The target is an NTF2-related export protein: MATDLQDPKFRIDQASQAGQEFAKLYYETFDKRRTLLPKLYLPSATMVWQGNPVSGMDAIAKFQESLPTSEVSLESVDCQPLPDSVTQGQTSILVSTCGAVTFHGNPIRTFTQSFMLTVHKTDESKAISWKIASDCFRLQDS

The starting antibody Fv, numbered sequentially along each chain, is: VH: QVQLQESGPGLVKPSQTLSLTCSFSGFSLSTPLVSVGWIRQPSGKGLEWLAHIYFDDDKTYNPSLKSRLTISKDTSKNQVSLKITSVTAADTAVYFCARLDPFIGALKSWGQGTLVTVSS VL: DIQMTQSTSSLSASVGDRVTITCRASQSIDNDANWYQQKPGKAVKLLIYWAFILHSGVPSRFSGSGSGTDYTLTISSLQQEDFATYFCQQSYNLPLTFGQGTKLEIK

Predicted starting complex, target first:
Amino acid sequence: MATDLQDPKFRIDQASQAGQEFAKLYYETFDKRRTLLPKLYLPSATMVWQGNPVSGMDAIAKFQESLPTSEVSLESVDCQPLPDSVTQGQTSILVSTCGAVTFHGNPIRTFTQSFMLTVHKTDESKAISWKIASDCFRLQDS
Amino acid sequence: QVQLQESGPGLVKPSQTLSLTCSFSGFSLSTPLVSVGWIRQPSGKGLEWLAHIYFDDDKTYNPSLKSRLTISKDTSKNQVSLKITSVTAADTAVYFCARLDPFIGALKSWGQGTLVTVSS
Amino acid sequence: DIQMTQSTSSLSASVGDRVTITCRASQSIDNDANWYQQKPGKAVKLLIYWAFILHSGVPSRFSGSGSGTDYTLTISSLQQEDFATYFCQQSYNLPLTFGQGTKLEIK
Repeated sequence: MATDLQDPKFRIDQASQAGQEFAKLYYETFDKRRTLLPKLYLPSATMVWQGNPVSGMDAIAKFQESLPTSEVSLESVDCQPLPDSVTQGQTSILVSTCGAVTFHGNPIRTFTQSFMLTVHKTDESKAISWKIASDCFRLQDS
Repeated sequence: QVQLQESGPGLVKPSQTLSLTCSFSGFSLSTPLVSVGWIRQPSGKGLEWLAHIYFDDDKTYNPSLKSRLTISKDTSKNQVSLKITSVTAADTAVYFCARLDPFIGALKSWGQGTLVTVSS
Repeated sequence: DIQMTQSTSSLSASVGDRVTITCRASQSIDNDANWYQQKPGKAVKLLIYWAFILHSGVPSRFSGSGSGTDYTLTISSLQQEDFATYFCQQSYNLPLTFGQGTKLEIK
């Protein structure tokens, strides 16, 4: 089970493997299965889209459904835990992405997006899961 | 490539403690959002989820077995261990470890399993 | 605990057949249903998650459907490698629970 230390993909994977898996799930869902995207958000989640705030999972779902169909090409993903002093002991993970997106009827644009992920544990009978607590999306201007 | 492999004693006597180890590669438990769990299958029966452990050492246990289960990790060895105390013949099963995806709640990568028989 | 019931314990079918395997949850699970394939001596494979999303690398002849309490796995044109046992699983509540399995056998 020795790791191949000369494989550049493995070295990158140590720092960002979970973030890359989340980002792949998120953008495949966004592009191909947008009606399921709310399953990745906390009920109390917030989103800022191009500077416009959207609060709560129901509002986020409605907003996302209003967007044209899309094709995302993901270029980079960074993933890091937030310090405990910021989160007061609750584990939270920052995922930052950048890439290109084409919305139907619009030219290709570059974008950045950041996600704060946290554990969702609302009552003792629910399965423990990780969800988006906050989301910030920005198309990049030239 | 994600790979998981179970190891266990094969044969355990009643009332003893069963110890299992899951060794894995292609990921680390120090990586955020990673979780590994244990599932068992008694001969000719269905699958039963036992426990899982997250990268931040958070743990969950099947309530019906919780008093007898202990899950732990050794991040430096890329290993997750499960102990089951006070075993009986009902604990005879194939034991699997698997990587849990914490967003969808699915067991994405499984080991091939190791048979443990409880017999005097 | 949420009980997952696969009422059919075995099915016989021929290569090329369309096969449907059903699973019923004891309460609504909001499409938090997963499907797995098990063959003797091999690692279990995830096929479907969120009731109908095909896991990466799974052939397109597999599909899932359902809502609420009733879920199905469909194989549109059965291949020889598809003879296996299929389990549904819910991830809505702890404990995670599985159906009893449906064994798909060659006719």

All structures and binding outcomes here are computed predictions, not measurements.

The first variant combines heavy-chain L33Q+R99Y with light-chain L94F. Originally, L33 rests against target A18, I93 and W130, R99 pairs with target E21, and L94 touches target K126 and A127. In simulations, this variant is predicted to bind less favorably than the start, which remains the working design. Q33 hydrogen-bonds to target W130 but leaves A18 and I93, and Y99 finds no steady partner. These losses probably outweigh new light-chain hydrogen bonds to target S125 and K126.

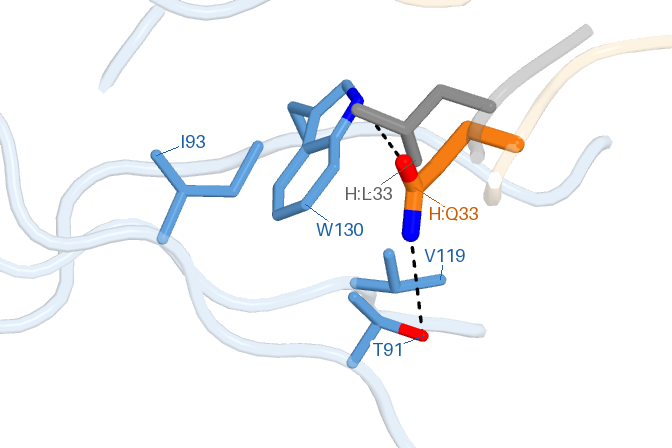
Heavy-chain L33Q is shown with the old side chain gray, the new one orange, and target T91, I93, V119 and W130 blue. Here and below, any dashes link polar atoms that lie close in one sampled model; some don't hold up in repeat predictions, and the text doesn't count them.

Heavy-chain F103E with light-chain W50A replaces two aromatics that share target L25 and L40, with F103 also reaching target F22, L117 and W130. If these edits are made, predicted binding is far poorer. No reliable binding pose emerges, plausibly because a hydrophobic patch loses both rings and faces a charge.

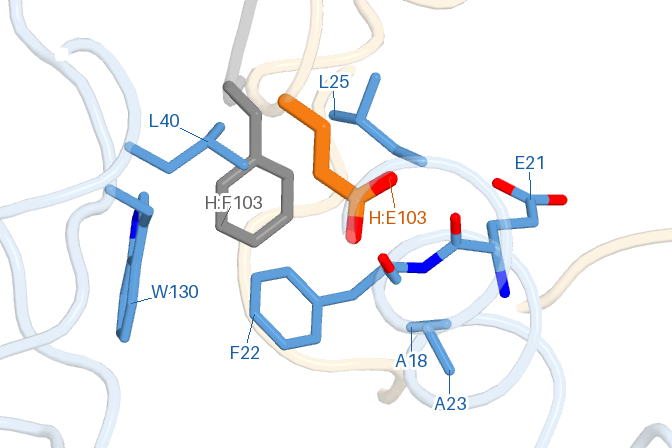
Heavy-chain F103E is overlaid on the earlier pose near target F22, L25, L40 and W130.

Next, heavy-chain I104P joins light-chain N31D+Y92Q. I104 contacts target L25, while N31 and Y92 only graze target K39 and A127, respectively. Following these edits, the modelled complex is much less stable. D31 gains a salt bridge to target R33, but P104 scarcely reaches target L25 and the pose shifts. Proline may distort the loop, though its effect is not isolated.

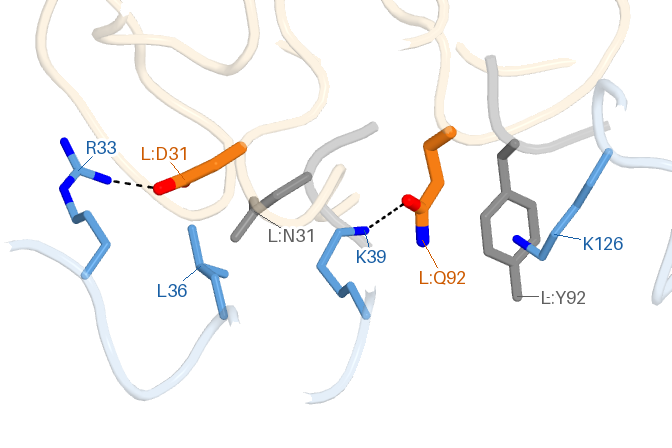
Light-chain N31D+Y92Q appears with target R33, L36, K39 and K126.

Heavy-chain F103V with light-chain Y92H changes the ring in the hydrophobic patch and the tyrosine beside target A127. This variant is computed to bind about as favorably as the working design and is not kept. V103 retains only target F22, while H92 hydrogen-bonds to target K126 and heavy-chain K108 pairs with target E21. Such gains may offset the lost packing.

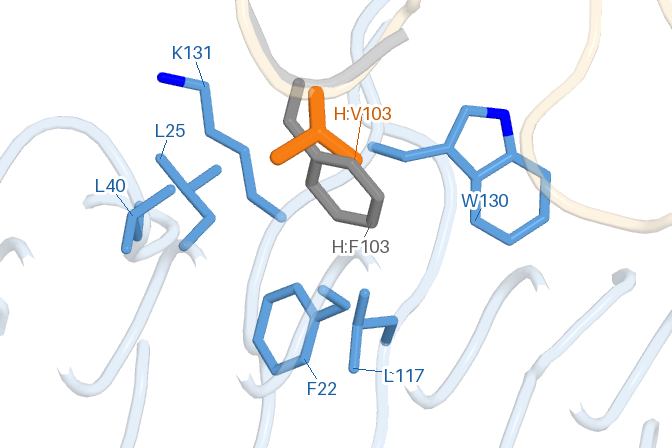
Heavy-chain F103V appears with target F22, L25, L40 and W130.

Heavy-chain P102A+F103W alters the same ring and the preceding proline, which lies against target W130 and shares a backbone hydrogen bond with it. With these edits, binding is expected to be far poorer. W103 keeps the ring's partners and adds target K131, but A102 loses the hydrogen bond. Either a looser backbone or the bulkier ring could be responsible.

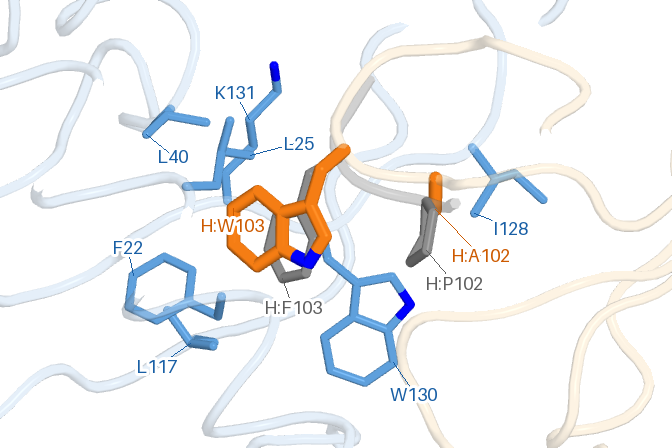
Heavy-chain P102A+F103W is drawn with target F22, I128, W130 and K131.

Heavy-chain F103L changes the residue in the hydrophobic patch alone. Afterward, the predicted complex is about equally stable, and the working design stays unchanged. Leucine still touches target F22, L25 and W130, suggesting that this position does not need an aromatic ring.

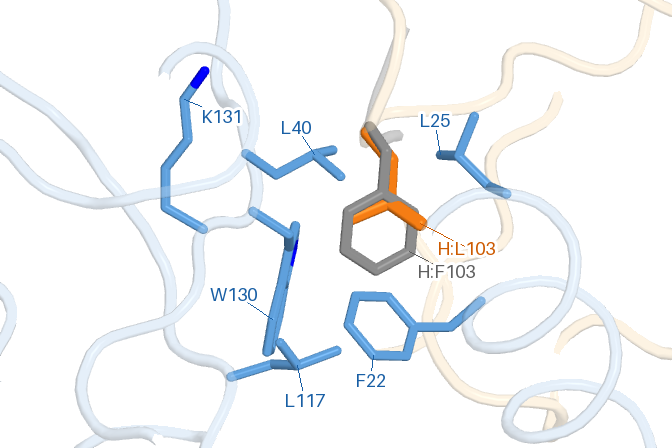
Heavy-chain F103L is drawn with target F22, L25, L40 and W130.

Heavy-chain D58W+I104Y comes with light-chain I53W. D58 grazes target I128, I104 touches target L25, and I53 meets target R33 and L36. In simulations, this variant is predicted to bind more favorably, and it becomes the working design. W58 covers target K121 and I128, Y104 stays on target L25, and W53 spans target E28, T29, K32 and R33. The broad rings probably bury more surface, including the nonpolar stems of charged side chains.

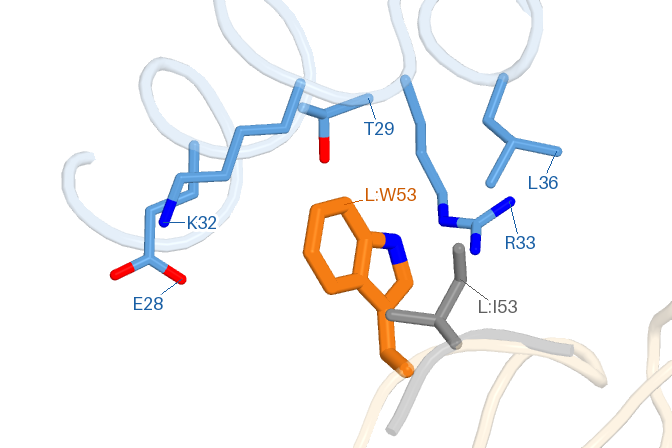
Light-chain I53W appears with target E28, T29, K32, R33 and L36.

Heavy-chain P102L+F103L with light-chain W53V changes the pair at target W130 and the new tryptophan. If these edits are made, binding is expected to be poorer. L102 preserves the backbone bond, but L103 holds only target F22 and L25, and V53 only target R33. Reduced packing at both sites is a plausible cause.

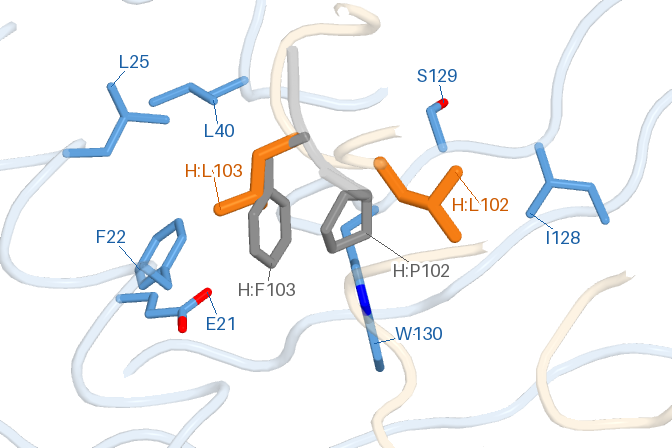
Heavy-chain P102L+F103L is shown with target F22, L25 and W130.

In heavy-chain F103L+K108L with light-chain F52E, the old residues respectively occupy the hydrophobic patch, pair with target E21, and touch target R33 and L36. Following these edits, the complex is predicted to be much less stable, and its pose is uncertain. Since F103L alone was tolerated earlier, suspicion falls on removing the salt bridge, the light-chain ring, or both.

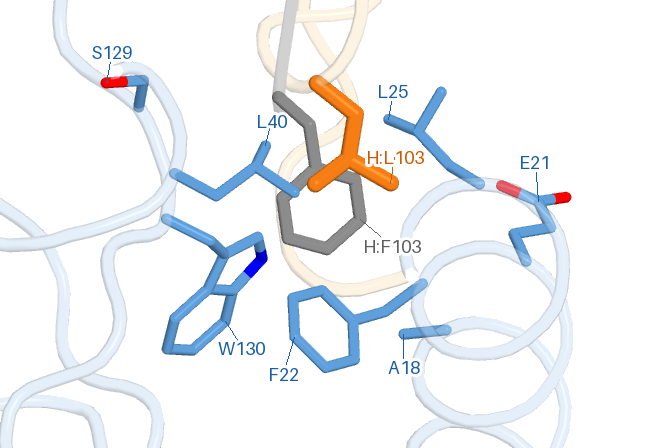
Heavy-chain F103L is shown near target E21, F22, L25 and W130.

Heavy-chain L33F+P102L+F103L changes three residues that touch target W130, with L33 also meeting target A18 and I93. This variant is computed to bind more favorably than the working design and is carried forward. F33 adds target F22 and L117, L102 keeps the backbone bond, and L103 touches only target F22. The same two leucines appeared in an unsuccessful variant, so F33 may fill space they leave, although light-chain W53 is also retained this time.

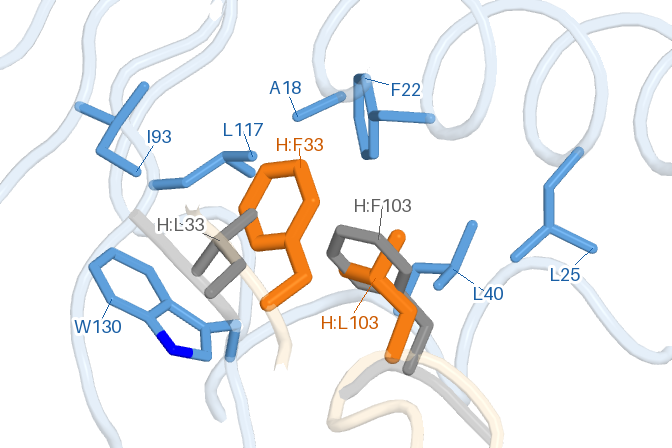
Heavy-chain L33F+F103L appears with target A18, F22, I93, L117 and W130.

Heavy-chain T60D+G105L replaces two residues that now lack steady target contacts. With these edits, binding is expected to be better, and both enter the working design. D60 forms a salt bridge with target K121, and L105 settles against target A127 and S129. Either addition could explain the gain.

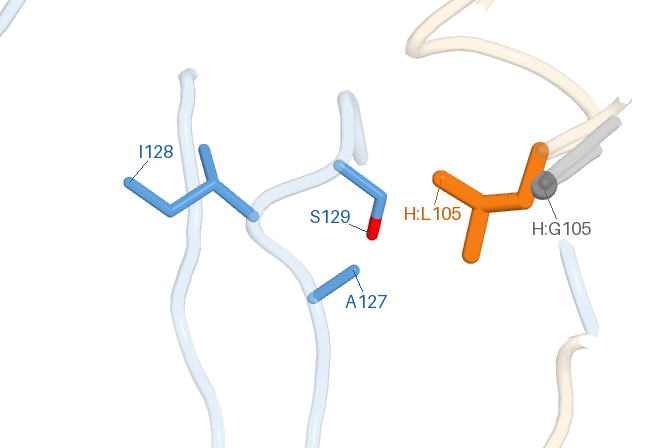
Heavy-chain G105L is drawn with target A127, I128 and S129.

Heavy-chain F55R exchanges a ring resting on target T91. Following this edit, the modelled complex is more stable, so R55 is kept. Arginine also touches target T91, while heavy-chain P32 changes partners and heavy-chain G26 gains a hydrogen bond to target Q14. The local contact does not explain the improvement.

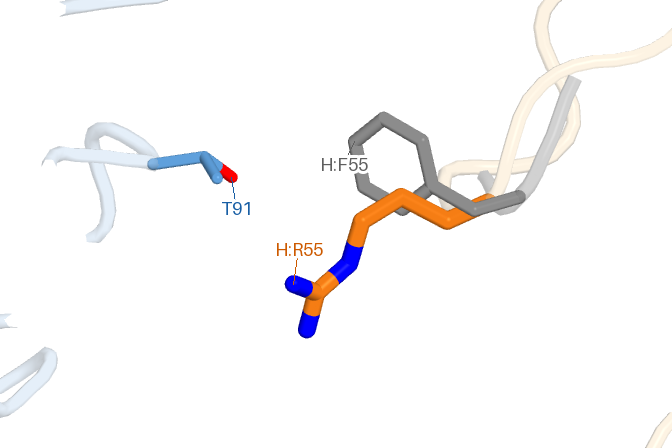
Heavy-chain F55R is shown beside target T91.

Heavy-chain F33D+L102Y replaces the ring among target A18, F22, I93, L117 and W130, and the leucine bonded to target W130. In simulations, this variant is predicted to bind less favorably than the working design. Y102 keeps the bond and adds target V119 and I128, but D33 makes only glancing contact. Aspartate probably suits this nonpolar pocket poorly, since burying a charge is costly.

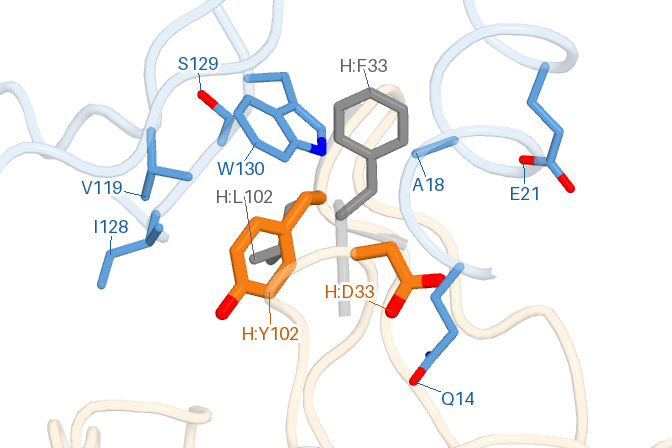
Heavy-chain F33D+L102Y appears with target A18, V119, I128 and W130.

Heavy-chain S28I+F33I accompanies light-chain L94W. S28 touches target F10, F33 fills its pocket, and L94 lies along target S125, K126 and A127. If these edits are made, binding is expected to be far poorer. I28 moves to target L5, I33 retains only target A18 and W130, and W94 loses packing against target S125 but keeps its backbone bond. An underfilled pocket may contribute.

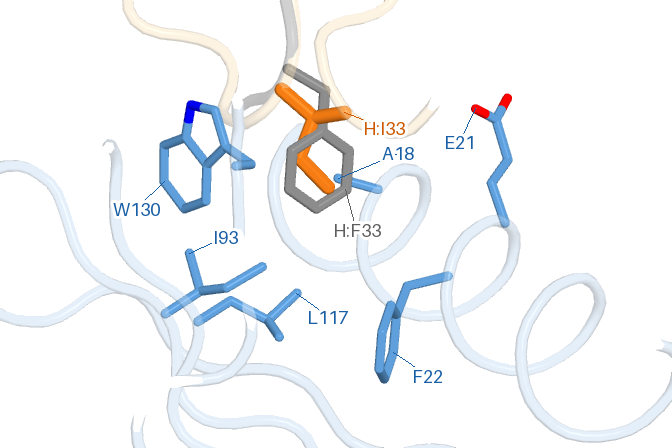
Heavy-chain F33I is drawn with target A18, F22, I93, L117 and W130.

Heavy-chain F33L+R55L+L103I changes the pocket ring, the arginine on target T91, and the leucine on target E21, F22 and L25. Following these edits, the predicted complex is less stable. L33 falls short of target F22 and L117, L55 has no steady partner, and I103 keeps only target F22. All three losses may matter.

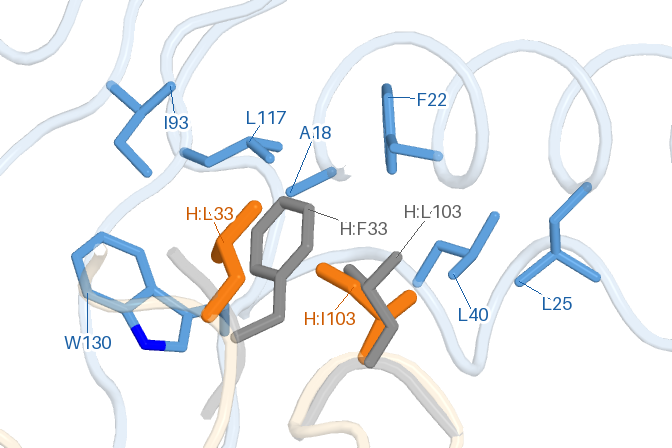
Heavy-chain F33L+L103I appears with target F22, L25, I93, L117 and W130.

Heavy-chain S28M with light-chain N93K alters a contact with target F10 and a hydrogen bond to target K126. This variant is predicted to bind about as favorably as the working design and is not adopted. M28 adds target L5 and R11, while K93 touches target K126 without the bond. Gain and loss may cancel.

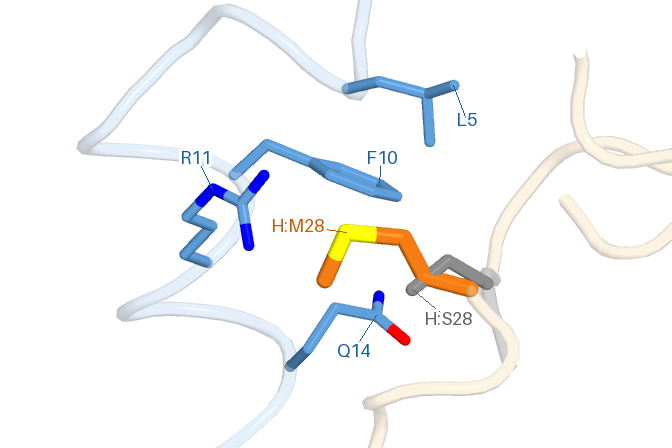
Heavy-chain S28M is shown with target L5, F10, R11 and Q14.

The best design carries heavy-chain L33F+F55R+D58W+T60D+P102L+F103L+I104Y+G105L and light-chain I53W, and is predicted to bind far better than the start.

Its sequence is: VH: QVQLQESGPGLVKPSQTLSLTCSFSGFSLSTPFVSVGWIRQPSGKGLEWLAHIYRDDWKDYNPSLKSRLTISKDTSKNQVSLKITSVTAADTAVYFCARLDLLYLALKSWGQGTLVTVSS VL: DIQMTQSTSSLSASVGDRVTITCRASQSIDNDANWYQQKPGKAVKLLIYWAFWLHSGVPSRFSGSGSGTDYTLTISSLQQEDFATYFCQQSYNLPLTFGQGTKLEIK

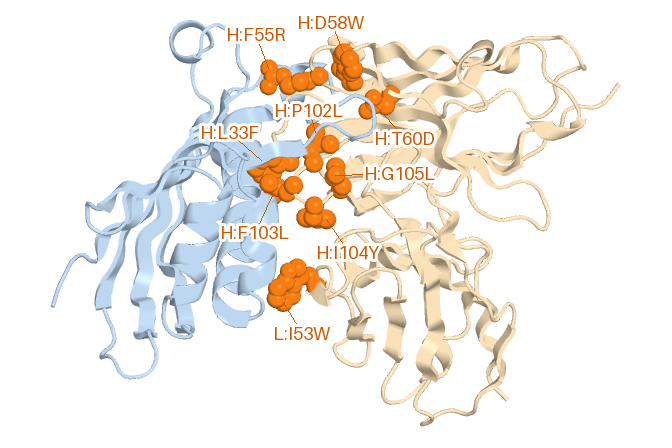
The final complex shows the target pale blue, the binder pale orange, and side chains that differ from the start as orange spheres.

The predictions favor a well-filled hydrophobic center around target F22, L25 and W130. Phenylalanine reaches furthest at heavy-chain 33. Heavy-chain 102 accepts proline or leucine, with its backbone bond to target W130 intact, and heavy-chain 103 accepts phenylalanine or leucine. Around this center, the favored design places large aromatics at light-chain 50, 52 and 53 and heavy-chain 58 and 104, leucine at heavy-chain 105, and arginine at heavy-chain 55. Complementary charges complete the interface: heavy-chain D60 with target K121, heavy-chain K108 with target E21, and light-chain D30 and D32 with target K39.

The predictions disfavor variants with acidic residues in the center, smaller or polar residues at heavy-chain 33, proline at heavy-chain 104, or the loss of those light-chain rings. Each of these was tried alongside other edits, so its individual cost remains an inference.